# Designing an antibody against ribosomal protein uL24

The starting design is an antibody Fv, with a heavy chain (HC) and a light chain (LC), modelled against uL24, a protein of the large bacterial ribosomal subunit.

Target: MKKIRKGDKVKVIAGNDRGREGDVMRVYPNIERIIVKGVGIITRHQRPTQRQREGGIIEREGTIPLSNVLLICPECDRPTRVGFTVLETGEKLRLCKQCGQSFD

Starting design: VH: QVQLVQSGAEVKKPGASVKVSCKASGYTFTDYNIHWVRQAPGQGLEWMGWISTYSGNPNYAQKFQGRVTMTRDTSISTAYMELSRLRSDDTAVYYCARRQNFGETPGFLGLAYWGQGTLVTVSS VL: DIQMTQSPSSLSASVGDRVTITCRASQSIKGGLNWYQQKPGKAPKLLIYAASSLQSGVPSRFSGSGSGTDFTLTISSLQPEDFATYYCQQDFDRTRTFGQGTKVEIK

Structure prediction before any mutation:
């Protein structure tokens, strides 16, 4: 079970975007990197395509290290490390180490 | 010893607003959300929402969206709930509440600490 | 919002009776269910959290069970001080929906 998932809100705690917050758009667990909306913006020259006839310079989110973020707890809004709670069914839920709330 | 002490009873006319305060003591105020729950005479408990005392961001029950404003002042450890455009069916006792201490048992946690309640009466 | 439905709405029972109150959620809340007791003129008191965990200071005659959508509060031997209204509450998602309450009257 992964600590940070697509759709989570995170706070950047290190790197050029330190202090920024955003929603996780994608997680690359094998290289331990993520894409966070509005964070790690890079510029790229884009060639014209069938769907985008005007090429040019675009900005989009690049990847940042997973270690550079903390989850923002959906209950208490605090940046937190994530633990796990095991239900009697054997299922795991994530656990906010700041406020003790379990969440999916 | 966690305490939540609420402001006194209020009488309001329809169309007015009311703002109830909840002063917390005995713990670090910004560590726990404050929930607001109301109870009309002879009726059940109705959850209105919570406010993060850390961030100031509220989360409102859908029924109250657009009429309720929850705020807090961290310098005096006080949460506020304001309900606008009052109707006679808003007559109720309004409670603030806080969750159990975290770290005792992992998992889901309930509202263990409650204010004494504030009666708001809406009548012409 | 997740809807919580309690049954029965009220009941009368004698001291010593086994009392069972049920609570059903409109969708799975797994084990995110709390039970409260409320006496007239008082704030609610937390009895059971996480479906089955007994809050400190609550007598052992109170117990909770269930998971998913169906939950039960049991009082194994009703006492005179158990005259009260009981509420379930889900805390699975970011809302905290209460059931409508069950009034327990002592015969």
């Amino acid at each position: 079970m992964k600590k940070i998932r697509k759709g989570d809100k995170v706070k950047v705690i290190a790197g050029n975007d330190r202090g920024r917050e955003g929603d996780v758009m994608r997680v690359y667990p094998n290289i331990e990197r993520i894409i966070v909306k509005g964070v790690g913006i890079i510029t790229r020259h884009q060639r014209p395509t069938q769907r985008q006839r005007e090429g040019g310079i675009i900005e989009r989110e690049g990847t940042i290290p997973l270690s550079n973020v903390l989850l923002i707890c959906p209950e208490c809004d605090r940046p937190t490390r994530v633990g796990f709670t095991v239900l009697e069914t054997g299922e795991k839920l994530r656990l906010c180490k700041q406020c003790g709330q379990s969440f999916d | 010893q966690v305490q939540l002490v609420q402001s006194g009873a209020e009488v309001k006319k329809p169309g007015a607003s009311v703002k109830v305060s909840c002063k917390a003591s005995g713990y670090t105020f910004t560590d726990y959300n404050i929930h607001w729950v109301r109870q009309a005479p002879g009726q059940g408990l109705e959850w209105m929402g919570w406010i993060s005392t850390y961030s100031g961001n509220p989360n409102y029950a859908q029924k109250f969206q657009g009429r309720v404003t929850m705020t807090r002042d961290t310098s005096i450890s006080t949460a506020y709930m304001e309900l606008s455009r009052l109707r006679s069916d808003d007559t109720a006792v309004y409670y603030c509440a806080r969750r159990q201490n975290f770290g005792e048992t992992p998992g889901f946690l309930g509202l263990a600490y409650w204010g004494q309640g504030t009666l708001v009466t809406v009548s012409s | 919002d997740i809807q919580m439905t309690q049954s029965p709405s009220s009941l009368s029972a004698s001291v010593g009776d086994r009392v069972t109150i049920t609570c059903r959620a409109s969708q799975s809340i797994k084990g995110g269910l709390n039970w409260y007791q409320q006496k007239p003129g008082k704030a609610p008191k937390l009895l059971i959290y996480a479906a089955s965990s007994l809050q400190s200071g609550v007598p052992s005659r109170f117990s909770g069970s269930g998971s998913g959508t169906d939950f039960t509060l049991t009082i194994s031997s009703l006492q005179p001080e158990d005259f009260a209204t009981y509420y379930c509450q889900q805390d699975f998602d970011r809302t905290r929906t209460f059931g409508q309450g069950t009034k327990v009257e002592i015969k």

HC CDR1 and CDR2 sit against the target's E75 to R78, while HC CDR3 lies along Q98 to S102 and reaches L93. The LC meets P74, E75, L87, L93 and Q101.

Nothing here has been made or tested, so all structures and binding effects are predictions. Numbering is sequential along each chain, and residues without HC or LC belong to the target. Each step modifies the reference, the best design so far.

## Step 1: HC S52N, HC N101D, HC G107P

HC S52 hydrogen-bonds to the C76 backbone, HC N101 has no steady contact, and the HC G107 backbone bonds to S102. What happens with asparagine, aspartate and proline, respectively?

Result: The variant scores below the reference and has no reliable pose. Proline's rigid backbone may suit the loop poorly, though any substitution could be responsible.

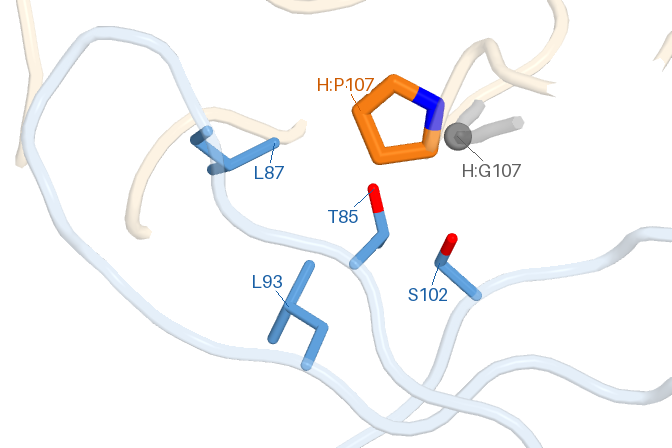
HC G107P near T85, L87, L93 and S102, with the old side chain gray, the new one orange and target residues blue. Here and below, any dashes link polar atoms that lie close in one sampled model; a bond that most other predictions lack is treated as absent in the text.

## Step 2: HC Y54N, LC R96V

HC Y54 rests against R78, and LC R96 forms a salt bridge with E75. How do the smaller asparagine and valine fare?

Result: The pair scores far below the reference, with its placement uncertain. Losing the ring, the charge pairing or both could explain it.

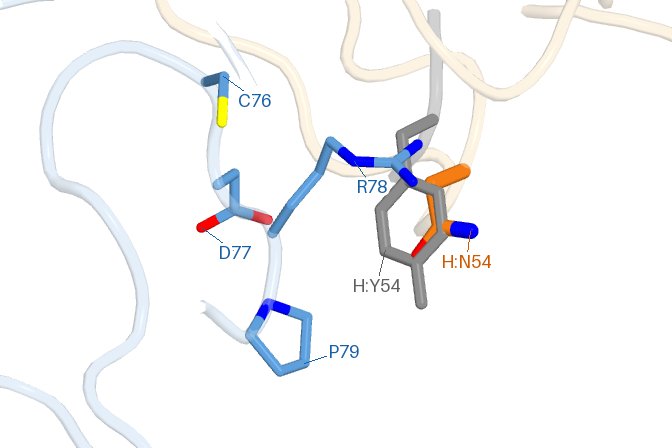
HC Y54N beside C76, D77, R78 and P79.

## Step 3: HC S55N, HC G107T, LC R94I

HC S55 bonds to D77, HC G107 to S102, and LC R94 to the P74 backbone. What do asparagine, threonine and isoleucine do here?

Result: This design scores far below the reference, and no dependable pose emerges. Isoleucine's side chain cannot hydrogen-bond, but its share of the loss is unknown.

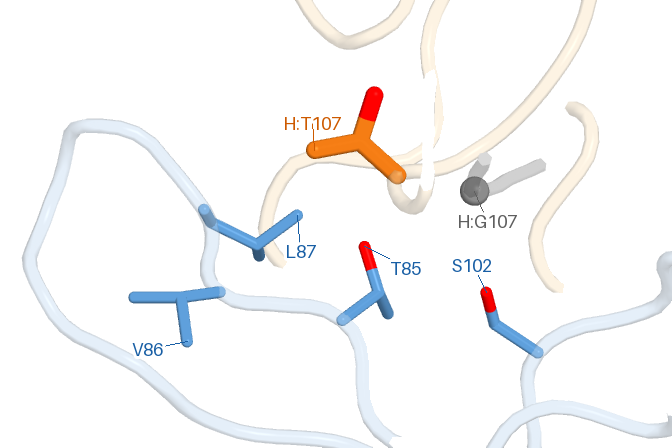
HC G107T with T85, V86, L87 and S102.

## Step 4: HC D31L, HC S52R, HC R99L

HC D31 pairs with R78, HC S52 bonds to C76, and HC R99 grazes E75 and C99 to Q101. What follows from two leucines and an arginine?

Result: The combination scores far below the reference, leaving the binding mode unresolved. A lost salt bridge and crowding near C76 are possible causes.

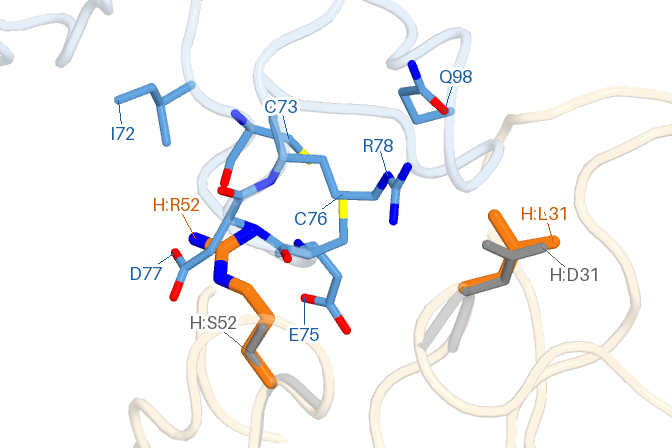
HC S52R and HC D31L, overlaid on the earlier pose, near E75 to R78.

## Step 5: HC Y54V, HC G107R, LC D91Y

HC Y54 contacts R78, while the backbones of HC G107 and LC D91 bond to S102 and Q101. How does the interface take valine, arginine and tyrosine?

Result: It scores far below the reference, without a trustworthy pose. Added bulk or the missing HC Y54 ring may be at fault.

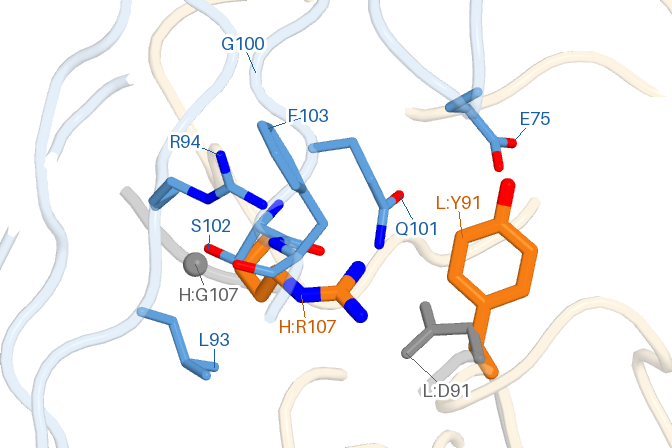
HC G107R and LC D91Y, overlaid on the earlier pose, near G100, Q101 and S102.

## Step 6: HC S55R, HC N57K, HC P106M

HC S55 and HC N57 hydrogen-bond to D77, and HC P106 brushes T85 and L95. What do two positive charges and a methionine bring?

Result: The variant scores above the reference and replaces it. HC R55 forms a salt bridge with E21 and bonds to the D77 backbone, while HC M106 makes only slight contact. Positive charge plausibly suits this acidic patch, although both basic residues approach the like-charged K9.

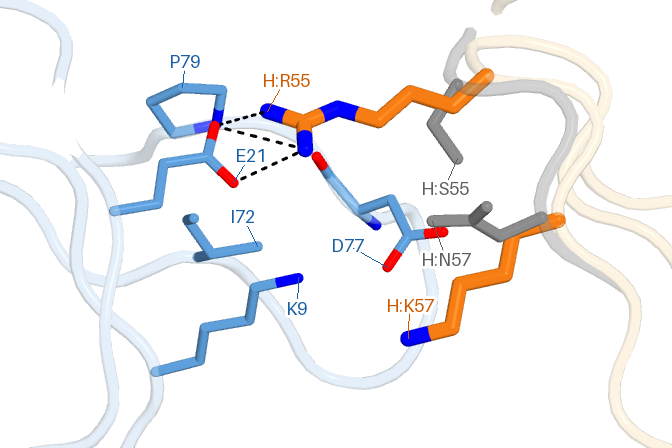
HC S55R and HC N57K with K9, E21 and D77.

## Step 7: HC N33L

HC N33 hydrogen-bonds to the E75 backbone. What changes with leucine, similar in size but nonpolar?

Result: Leucine scores far below the reference and yields no credible pose. The lost hydrogen bond probably matters.

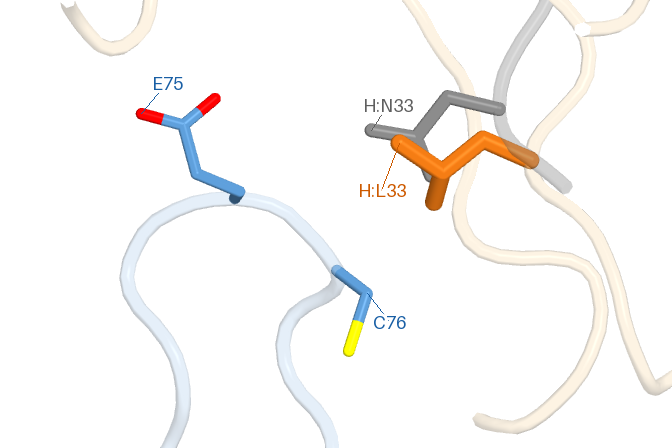
HC N33L next to E75 and C76.

## Step 8: HC R99I

HC R99 now lies against C99, bonding to its backbone and to Q101. How does isoleucine compare?

Result: It scores far below the reference, and the complex cannot be placed reliably. A short, nonpolar side chain presumably cannot replace arginine's reach and hydrogen bonds.

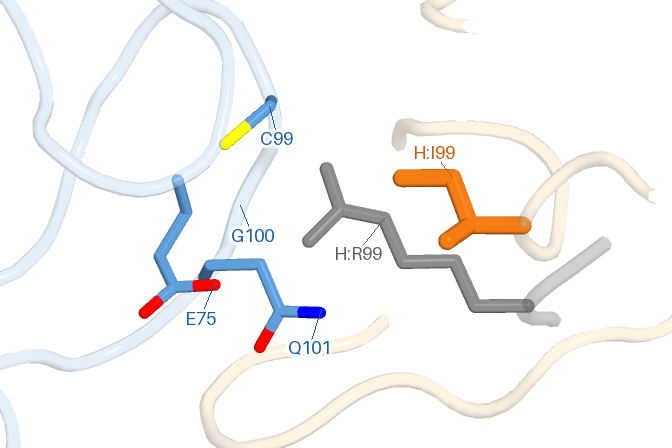
HC R99I with E75, C99, G100 and Q101.

## Step 9: HC W50D

HC W50 leans on E75. What happens when this large ring becomes a small acid?

Result: Aspartate scores far above the reference and is carried forward. HC D50 sits near the like-charged E75, so its own contact does not explain the gain. Removing bulk may let its neighbours settle: HC Y54 now touches D77, HC R55 trades its D77 backbone bond for a salt bridge, and HC R99 presses against Q101. LC D91 loses its backbone bond to Q101.

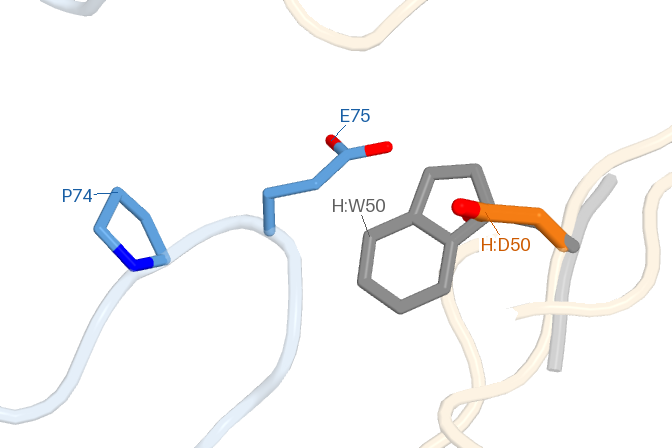
HC W50D beside P74 and E75.

## Step 10: HC T30I

HC T30 bonds to R78 through its backbone. What does isoleucine do?

Result: The design scores level with the reference, which stays. The bond persists, likely because it needs no particular side chain.

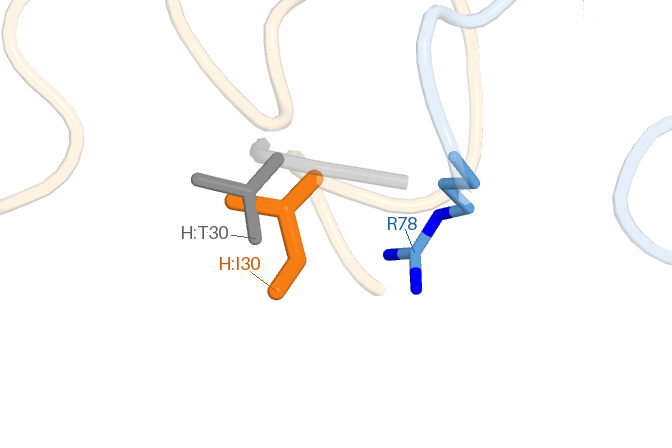
HC T30I near R78.

## Step 11: HC K57T

HC K57 lies against D77 and close to K9. How does a short, neutral threonine fare?

Result: Threonine scores below the reference, even though it hydrogen-bonds to D77 and avoids the repulsion from K9. Lysine's length or charge may be worth more beside this acid.

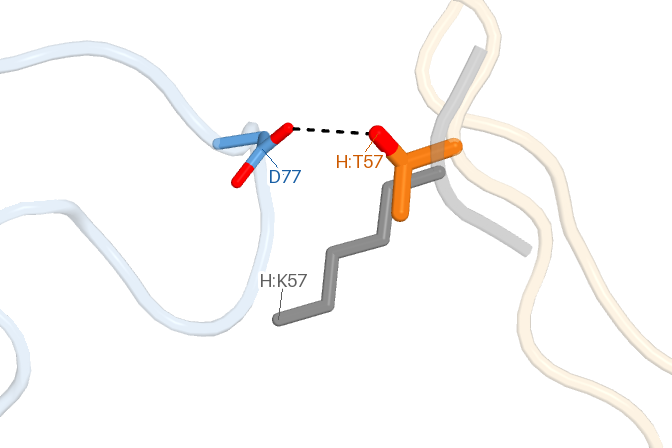
HC K57T beside D77.

## Step 12: HC T30Y, HC F108Y

HC T30 holds R78 through its backbone, and HC F108 touches L93 and S102. What if both become tyrosine?

Result: Together they score below the reference. HC Y30 keeps the bond, and HC Y108 contacts L87 and L93. Elsewhere some contacts form while others vanish, including HC Y54 on D77. A hydroxyl may be unwelcome among leucines, but neither substitution is tested alone.

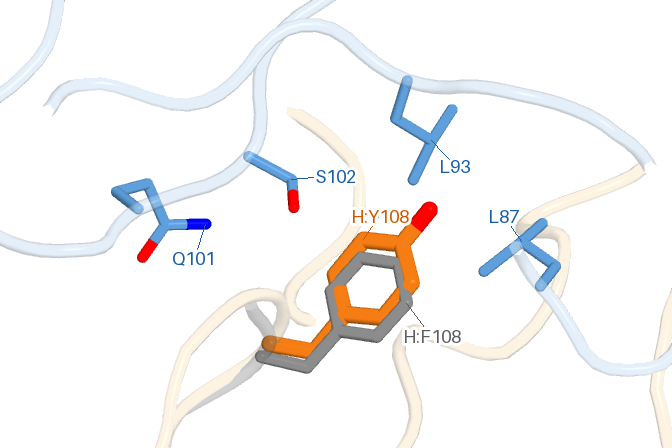
HC F108Y with L87, L93, Q101 and S102.

## Step 13: HC L109F, LC D93S

HC L109 skims C99 and G100, while LC D93 has no steady contact. What comes of phenylalanine and serine?

Result: The pair scores above the reference and takes its place. HC F109 covers G100 and Q101, while LC S93 still has no lasting contact. HC G107 and LC D91 gain backbone bonds to Q101, which LC R96 releases. The ring may fill space along this strand, though serine could also contribute.

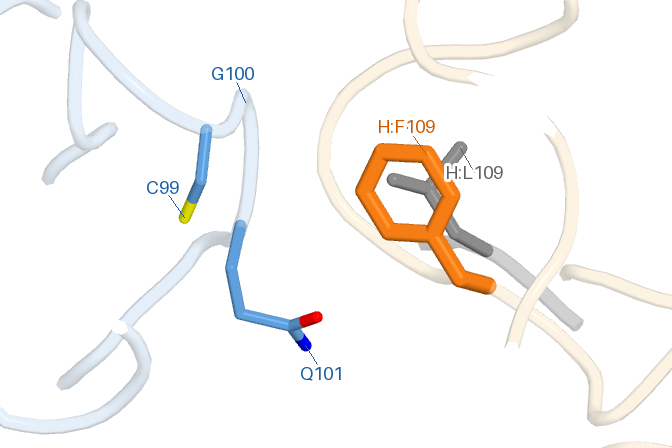
HC L109F with C99, G100 and Q101.

## Step 14: HC R55S, HC M106P, HC G107N

HC R55 pairs with E21 and D77, HC M106 rests on L95, and the HC G107 backbone bonds along G100 to S102. What if the first two revert and glycine becomes asparagine?

Result: This scores below the reference. HC S55 bonds to D77 without the salt bridges, and HC P106 leaves L95. HC N107 gains T85 and keeps S102 but loses G100 and Q101. The losses seemingly outweigh the new contact.

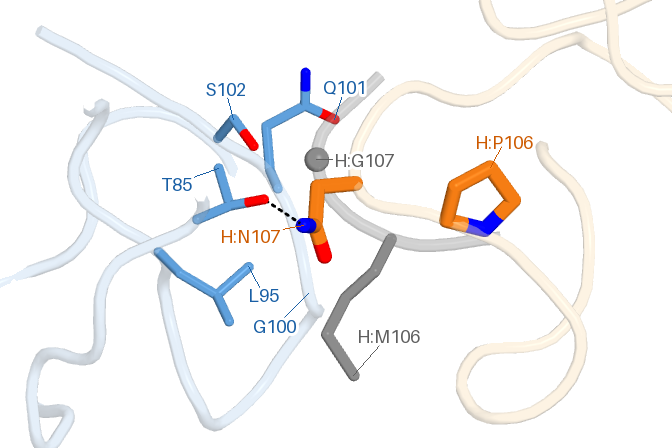
HC G107N and HC M106P with T85, L95 and G100 to S102.

## Step 15: HC R99P

HC R99 sits against C99 and bonds to its backbone. What does proline do there?

Result: Proline scores far below the reference. It makes no steady contact, HC F102 leaves G100, and LC K30 loses a salt bridge to E91. As with isoleucine, arginine's reach and hydrogen bonding are probably missed.

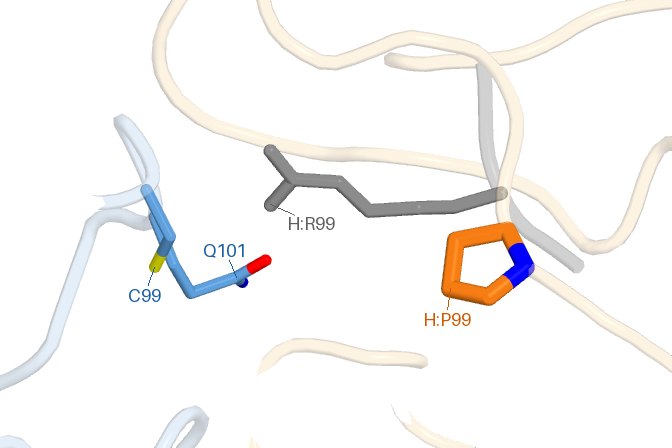
HC R99P near C99 and Q101.

## The final design

The best design comes from step 13 and scores far above the start, with a confidently predicted interface. It carries HC W50D, HC S55R, HC N57K, HC P106M, HC L109F and LC D93S.

Final design: VH: QVQLVQSGAEVKKPGASVKVSCKASGYTFTDYNIHWVRQAPGQGLEWMGDISTYRGKPNYAQKFQGRVTMTRDTSISTAYMELSRLRSDDTAVYYCARRQNFGETMGFFGLAYWGQGTLVTVSS VL: DIQMTQSPSSLSASVGDRVTITCRASQSIKGGLNWYQQKPGKAPKLLIYAASSLQSGVPSRFSGSGSGTDFTLTISSLQPEDFATYYCQQDFSRTRTFGQGTKVEIK

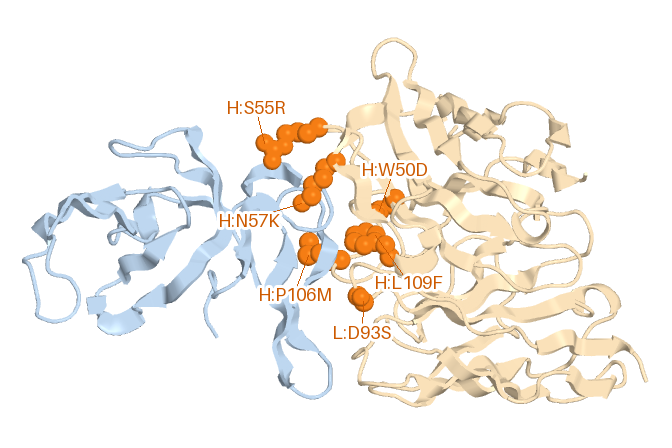
The whole final complex, target pale blue and binder pale orange, with side chains that differ from the start as orange spheres.

## What does this target want from a binder?

The predictions favor hydrogen-bonding side chains facing the target's exposed backbone: HC N33 at E75 and HC R99 at C99. They also favor aspartate over tryptophan at HC 50, perhaps for its size, and lysine over threonine at HC 57 beside D77. HC 30, which bonds through its backbone, tolerates isoleucine.

Other preferences rest on combined substitutions and are less certain. They point to complementary charges, with HC R55 at E21 and D77, HC D31 at R78, and LC R94 and LC R96 at E75. They also suggest a small polar HC S52, aromatic rings at HC Y54, HC F108 and HC F109, and the nonpolar HC M106 against L95.

The clearest things to avoid are nonpolar replacements at HC 33 and HC 99. Glycine is the safest choice at HC 107, since every variant that changes it scores below its reference, though always with other substitutions present.